Substitutions in a nanobody against a bacterial ProQ/FinO domain-containing protein

The target was a bacterial ProQ/FinO domain-containing protein, possibly one domain of it: MKVKIPTPPIPPKKRLPLDEAISQITTFWPSLFPENQLRPMKIGIQQDMWQEVKEKGFTISRRRLRACLGSIGYHADYRALIQLGAFRYDKDGQIVGEVTQADVEDNLQRLARRNKENI

The starting binder was this nanobody (VHH): QVQLVETGGGLVQPGGSLRLSCTASGYRDDDYYDNWVRQAPGKGLEWLSGIWDNGDQKYYVDSVKGRFTISRDNAKNTLYLQMNSLQPDDTAVYFCARQVFLEDGELEDYWGQGTQVTVSS

This is the structural model for those sequences.
């Protein structure tokens, strides 16, 4: 079936508090967010992080990692950083790219969709 | 990339119960919201219930509250709909459907093939 799912507006998913999500991430990847300060992340960073978790035996589950990154990526404070030309950082704190015009347009669509979901 | 398969439909007498299952295959790291939707003969799609991937946030259309219960078993990657006190006007094809929330801001919709539920004496 190719039609849109007719979902009514729903309350947003309950997410970890932002400071808790940041703290759990910076426990393993402190260079990503120095001084626990958010900055744009590499697209696909979750896969890189999960590979390192498996290789080094970090004590964070895949589910917990996803929850932390999901909370960060959803949060308005993170979305405000997605501005054209801002640097993107990998899990090791290295610059690996920039926010593109397509990223900015995607961010605006995410924010519009969330306003409908919340109110 | 994600495939959904419904089972558990069939013929049941008024007042009876059925449990529908929806097994998902394919791995995704994205957030998703699962839905049950039905289509009665000659009618449009009716949303019935939804559940976030965390399994705790559940929602229902008013007409099925108290009779239908959505749940999921994440170990089996399976969504359920327990339907009690079924009546003839619950006769429909029942679909499970998943909305995947992509990092680029797009929603990706996936539908099962549907399973027929017929409530008749």
């Amino acid at each position: 079936m190719k039609v849109k799912i007719p979902t009514p507006p729903i309350p947003p998913k309950k997410r970890l508090p932002l400071d808790e999500a940041i703290s759990q991430i910076t426990t393993f990847w402190p260079s990503l967010f120095p001084e626990n300060q958010l900055r744009p992340m590499k697209i696909g960073i979750q896969q890189d992080m999960w590979q390192e978790v498996k290789e080094k035996g970090f004590t964070i589950s895949r589910r917990r990692l996803r929850a932390c990154l999901g909370s960060i990526g959803y949060h308005a404070d993170y979305r405000a950083l997605i501005q054209l030309g801002a640097f993107r950082y990998d899990k090791d704190g290295q610059i690996v790219g920039e926010v593109t015009q397509a990223d900015v347009e995607d961010n605006l669509q995410r924010l519009a969709r969330r306003n409908k979901e919340n109110i | 990339q994600v495939q959904l398969v419904e089972t558990g439909g069939g013929l049941v007498q008024p007042g009876g119960s059925l449990r529908l299952s929806c097994t998902a295959s394919g791995y995704r790291d994205d957030d998703y919201y699962d839905n049950w939707v039905r289509q009665a003969p000659g009618k449009g799609l009716e949303w019935l219930s939804g559940i976030w991937d965390n399994g705790d946030q559940k929602y229902y259309v008013d007409s099925v509250k108290g009779r239908f219960t959505i749940s999921r078993d994440n170990a089996k990657n399976t969504l359920y709909l327990q339907m009690n006190s079924l009546q003839p006007d619950d006769t429909a094809v029942y679909f499970c459907a998943r909305q995947v929330f992509l990092e680029d801001g797009e929603l990706e919709d996936y539908w099962g093939q549907g399973t027929q539920v017929t409530v008749s004496s």

The site combined the target's N-terminal loop, rich in proline and ending in basic Lys13, Lys14 and Arg15, with helices bearing several arginines. Structures and outcomes alike came from computation, with no assay behind them. Numbering is sequential along each chain and follows no antibody scheme. Each candidate was made from, and compared with, the best design so far.

The first candidate carried p.Asp31Gln in CDR1. The starting design had no reliable pose, so Asp31 had no assignable partners. Predicted binding was lower, and the aspartate stayed. The variant could not be placed reliably either, leaving no contacts to explain the result.

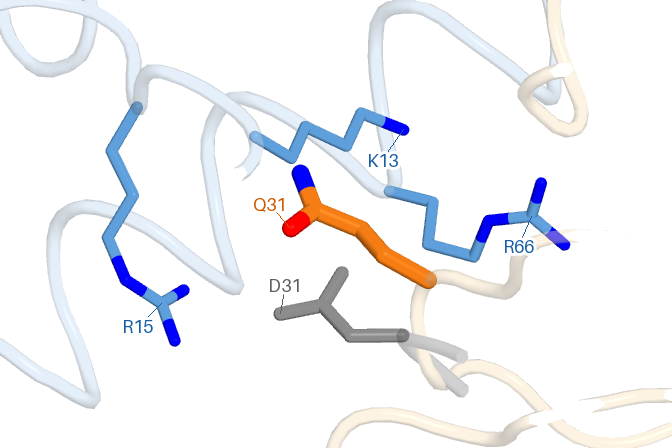
Binder p.Asp31Gln with target Lys13, Arg15 and Arg66, showing the old side chain in gray, the new one in orange and target residues in blue. Dashes in these pictures mark polar contacts in a single prediction; the text follows the consensus of the predictions, so the two can differ.

Next came p.Leu102Pro in CDR3, where the leucine likewise had no assignable contacts. Given this substitution, the binder was predicted to bind far better, and it was carried forward. The complex now had a credible pose, with the Pro102 backbone hydrogen-bonded to target Arg113. Proline restricts backbone rotation, so it may have held CDR3 in a shape suited to the site.

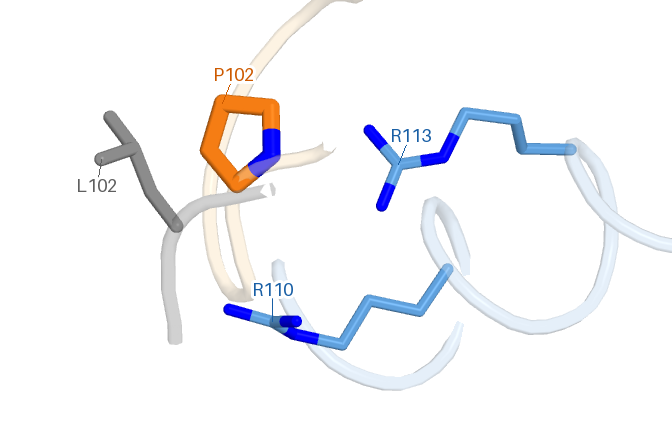
Binder p.Leu102Pro with target Arg110 and Arg113.

In CDR2, p.Gln57Glu replaced a glutamine that hydrogen-bonded to the backbone of target Pro12 and Lys14 and lay against Lys13 and Lys14. Once it was in the sequence, modelled affinity was lower, so Gln57 remained. Glu57 touched only target Lys14. Some packing appeared elsewhere, but binder Asn35 and Asp109 lost hydrogen bonds to the target's loop. Glutamate lacks the amide that can donate to a backbone carbonyl, which probably outweighed any attraction to the lysines.

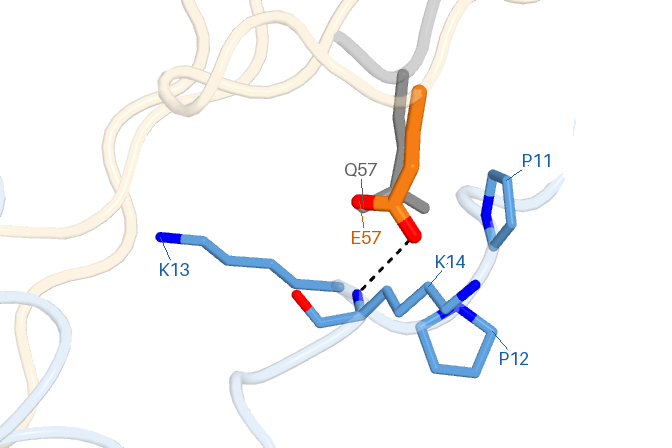
Binder p.Gln57Glu with target Pro11, Pro12, Lys13 and Lys14.

The CDR3 substitution p.Asp109Ile changed a residue that rested against target Ile5 and hydrogen-bonded to its backbone. Engineered into the best design so far, it loosened predicted binding and was dropped. Isoleucine kept the packing without the bond, and binder Tyr33, Asn35 and Gln99 lost contacts with target Thr7. The aspartate may have helped align the target's loop, a job that a nonpolar side chain would do poorly.

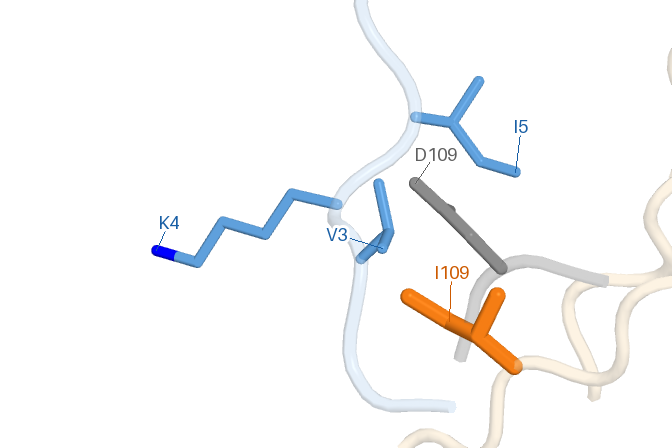
Binder p.Asp109Ile with target Val3, Lys4 and Ile5.

With p.Asp31Ser, CDR1 exchanged an aspartate that now formed salt bridges with target Lys13 and Arg15. In the model this seemed to hurt binding badly, and it was not kept. No dependable pose remained. Serine and glutamine are both polar but uncharged, so their results suggest that this basic patch favored a negative charge.

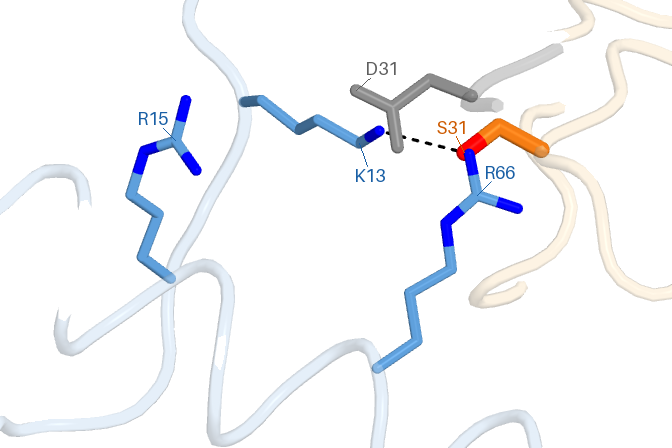
Binder p.Asp31Ser with target Lys13, Arg15 and Arg66.

The candidate with p.Gly55Ser altered a CDR2 glycine that had no consistent target contact. The computed effect on binding was about neutral, and glycine was retained. Serine found no lasting partner either, so the position apparently had room for a small side chain but little use for it.

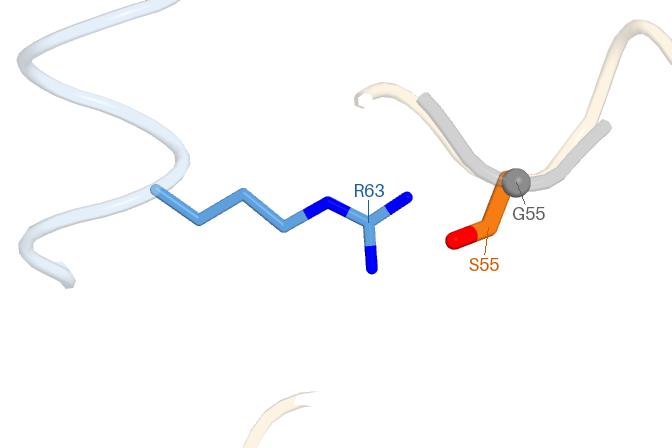
Binder p.Gly55Ser with target Arg63.

At the base of CDR3, p.Arg98Ser replaced an arginine that only grazed target Ile5. For this candidate, predicted binding was higher, and it became the best design so far. Serine made the same marginal contact, so direct interactions did not explain the gain. Removing bulk may have eased the CDR3 conformation, or removing positive charge may have suited the basic site.

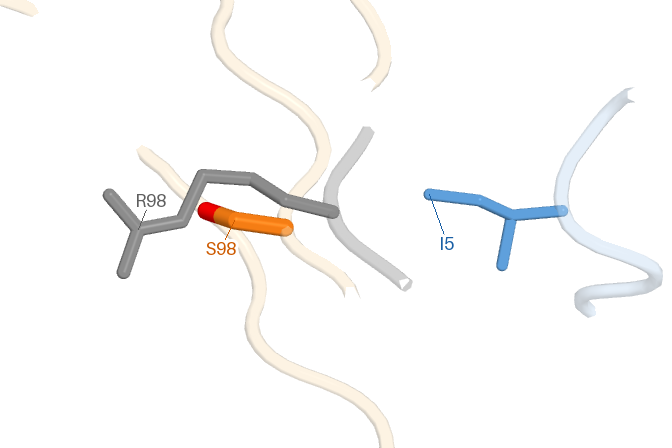
Binder p.Arg98Ser with target Ile5.

In CDR1, p.Asp29Leu changed a residue that hydrogen-bonded to target Gln46 and formed a salt bridge with target Arg62. With leucine there, the binder was expected to bind far worse, and Asp29 stayed. The variant could not be positioned with confidence. Leucine can make neither polar interaction, which probably cost the binder an anchor on the helices.

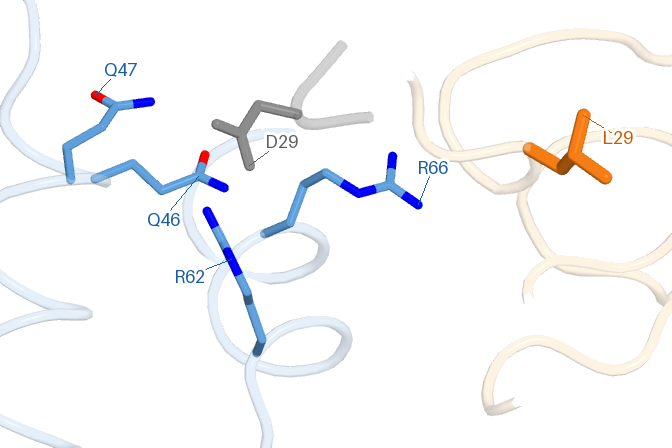
Binder p.Asp29Leu, laid onto the earlier design's pose, with target Gln46, Gln47, Arg62 and Arg66.

The substitution p.Phe101Pro replaced a CDR3 ring that leaned on target Ile119. With it in place, computed affinity was far lower, and the candidate was set aside. Its pose was uncertain. Lost packing could have been responsible, as could the backbone constraint of two consecutive prolines.

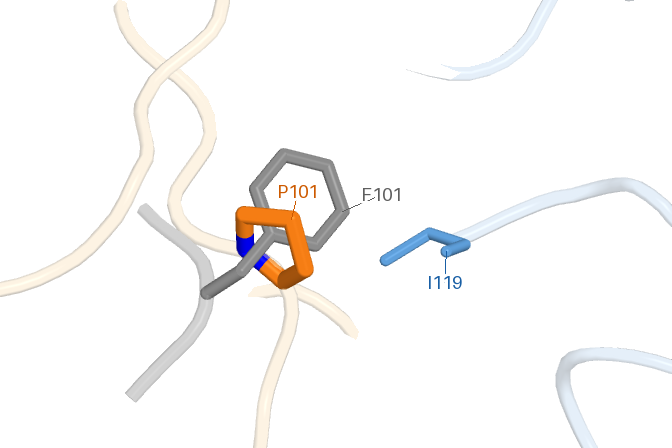
Binder p.Phe101Pro, laid onto the earlier design's pose, with target Ile119.

Also in CDR3, p.Gln99Ser shortened a side chain that packed against target Ile5 and hydrogen-bonded to Thr7. It roughly preserved predicted binding and was not adopted. Serine only brushed target Ile5, binder Tyr33 and Asn35 lost contact with target Thr7, and binder Leu45 left target Met1. The contacts did not explain why these losses cost so little.

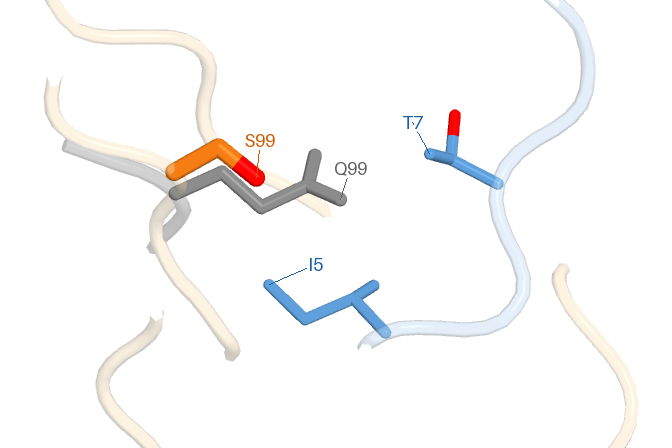
Binder p.Gln99Ser with target Ile5 and Thr7.

The next candidate carried p.Asp104Asn, at a CDR3 residue in faint contact with target Asp106 and Arg110. The prediction was that it helped binding greatly, and it was carried forward. Asn104 settled against target Ile43, the binder's Gly105 backbone gained a hydrogen bond to target Asp106, and binder Leu107 packed against target Arg113. A neutral amide of similar size may have relieved repulsion from target Asp106 and let the loop seat more closely.

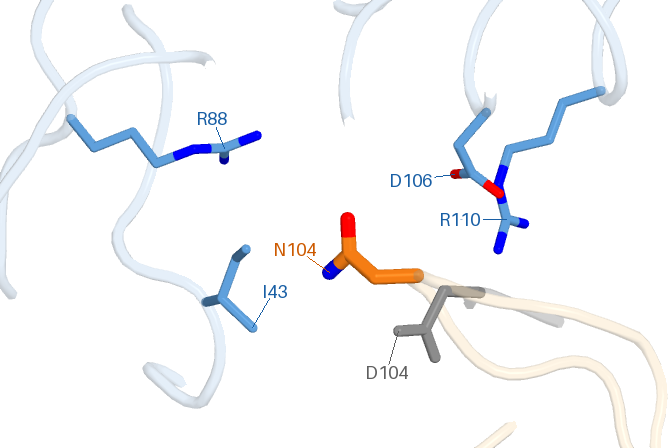
Binder p.Asp104Asn with target Ile43, Arg88, Asp106 and Arg110.

Back in CDR1, p.Tyr27Arg replaced a tyrosine lying against target Arg62. The effect on modelled binding was a large reduction, so tyrosine stayed. Arg27 had no stable target contact. Although CDR3 gained contacts, binder Arg28 and Asp29 lost backbone hydrogen bonds to target Arg66 and Gln46, and binder Asn74 left target Arg63. A positive charge facing these arginines plausibly pushed CDR1 away.

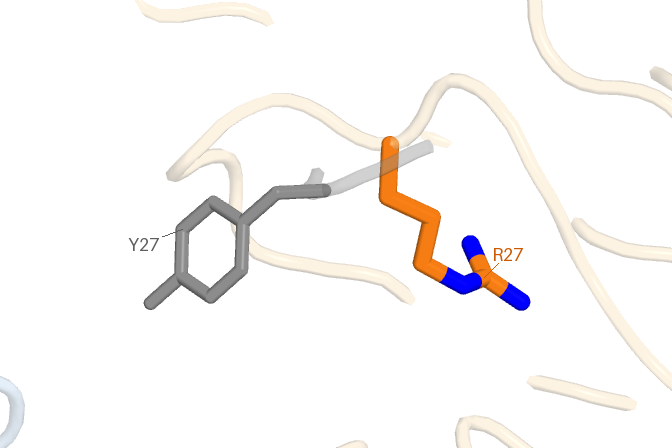
Binder p.Tyr27Arg, with the old binder laid onto the new pose and no target residue near enough to draw.

Then p.Asp109Ile was tried in the current background, where Asp109 still touched target Ile5 and bonded to its backbone. Predicted binding was lower, and the aspartate was kept. Isoleucine again retained only the packing. Binder Leu45 reached target Pro6, but binder Tyr33 and Gln99 lost target Thr7, and binder Leu107 lost target Arg113. The same result in two backgrounds strengthened the case for that hydrogen bond.

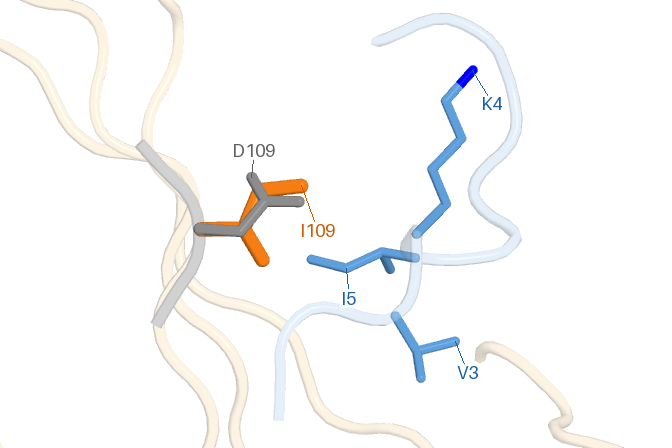
Binder p.Asp109Ile with target Val3, Lys4 and Ile5.

With p.Gln99Asn, the binder's amide that contacted target Ile5 and Thr7 became one carbon shorter. This binder was predicted to bind worse, and Gln99 remained. Asparagine held the hydrogen bond to target Thr7 but no longer packed against Ile5. Serine had given up more at little cost, though in an earlier background, so lost packing alone did not account for the drop.

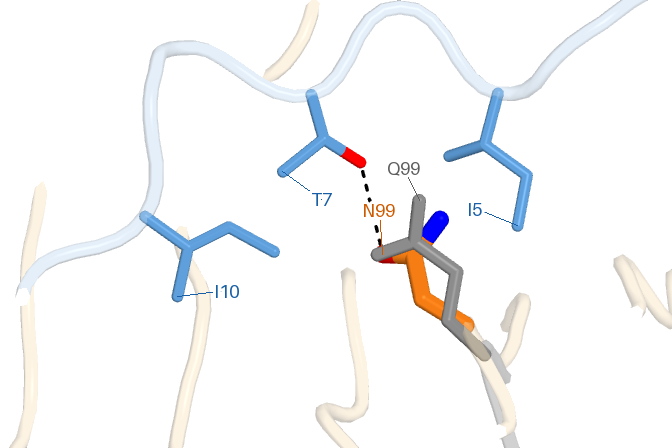
Binder p.Gln99Asn with target Ile5, Thr7 and Ile10.

The CDR1 substitution p.Tyr33Asp replaced a ring nestled against target Thr7 and Ile10. Once it was introduced, expected affinity was far lower, and it was discarded. No trustworthy pose emerged. A short, charged side chain probably could not cover this largely nonpolar patch, however basic the wider site was.

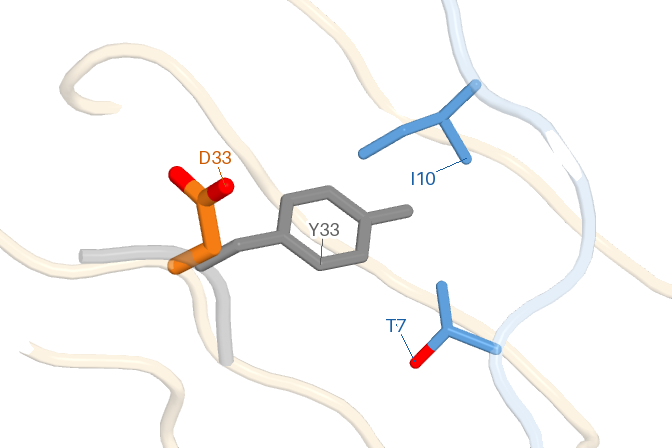
Binder p.Tyr33Asp, laid onto the earlier design's pose, with target Thr7 and Ile10.

In CDR3, p.Pro102Gly changed a proline whose backbone now hydrogen-bonded to target Arg110. It sharply loosened predicted binding, so proline stayed. Glycine kept that bond, yet binder Arg28 and Asp29 lost their backbone bonds to target Arg66 and Gln46, and binder Tyr33 lost target Thr7. Since proline outranked both leucine and glycine, its value likely lay in constraining the loop.

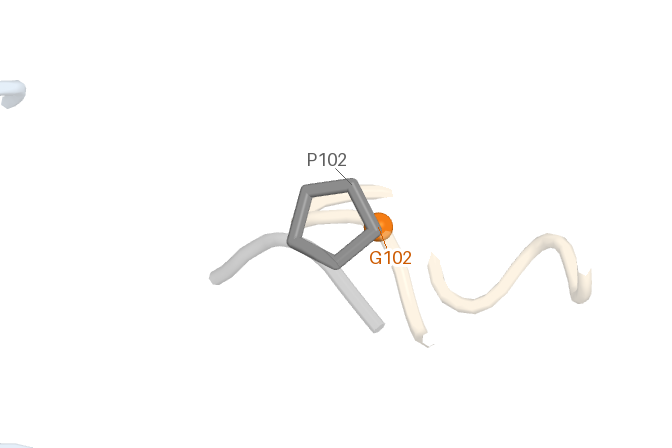
Binder p.Pro102Gly, with no target residue near enough to draw.

The best design overall carried p.Arg98Ser/p.Leu102Pro/p.Asp104Asn, had a confidently modelled interface and was predicted to bind far better than the start: QVQLVETGGGLVQPGGSLRLSCTASGYRDDDYYDNWVRQAPGKGLEWLSGIWDNGDQKYYVDSVKGRFTISRDNAKNTLYLQMNSLQPDDTAVYFCASQVFPENGELEDYWGQGTQVTVSS

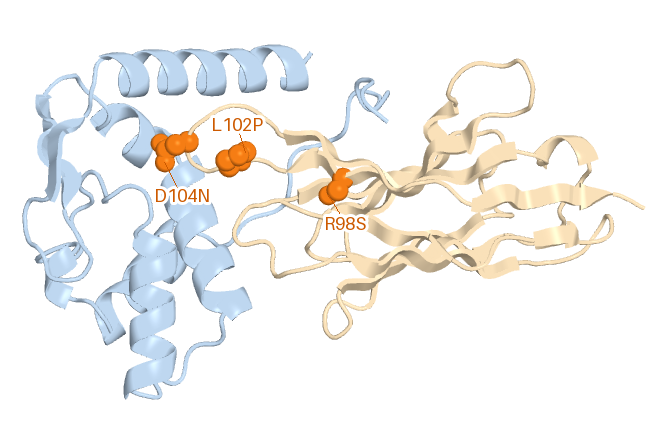
The whole final complex, with the target in pale blue, the binder in pale orange and side chains that differ from the start as orange spheres.

Against this target, the predictions favored a CDR1 with acidic Asp29 and Asp31 facing target Arg62, Lys13 and Arg15, and aromatic Tyr27 and Tyr33 for packing. Along the target's N-terminal loop, they favored side chains that bond to its backbone, namely binder Gln57 and Asp109. Binder Trp47, Trp52 and Trp111 also lined that loop, though they were never varied. In CDR3 they favored small Ser98, aromatic Phe101, rigid Pro102 and neutral Asn104, with glutamine or serine tolerated at 99.

The predictions disfavored arginine at binder positions 27 and 98, proline at 101, glycine at 102, asparagine at 99 and nonpolar replacements for Asp29 or Asp109. Negative charge was no general remedy for this basic site: acids were favored at 29, 31 and 109, where they had specific partners, but neutral side chains ranked higher at 33, 57 and 104.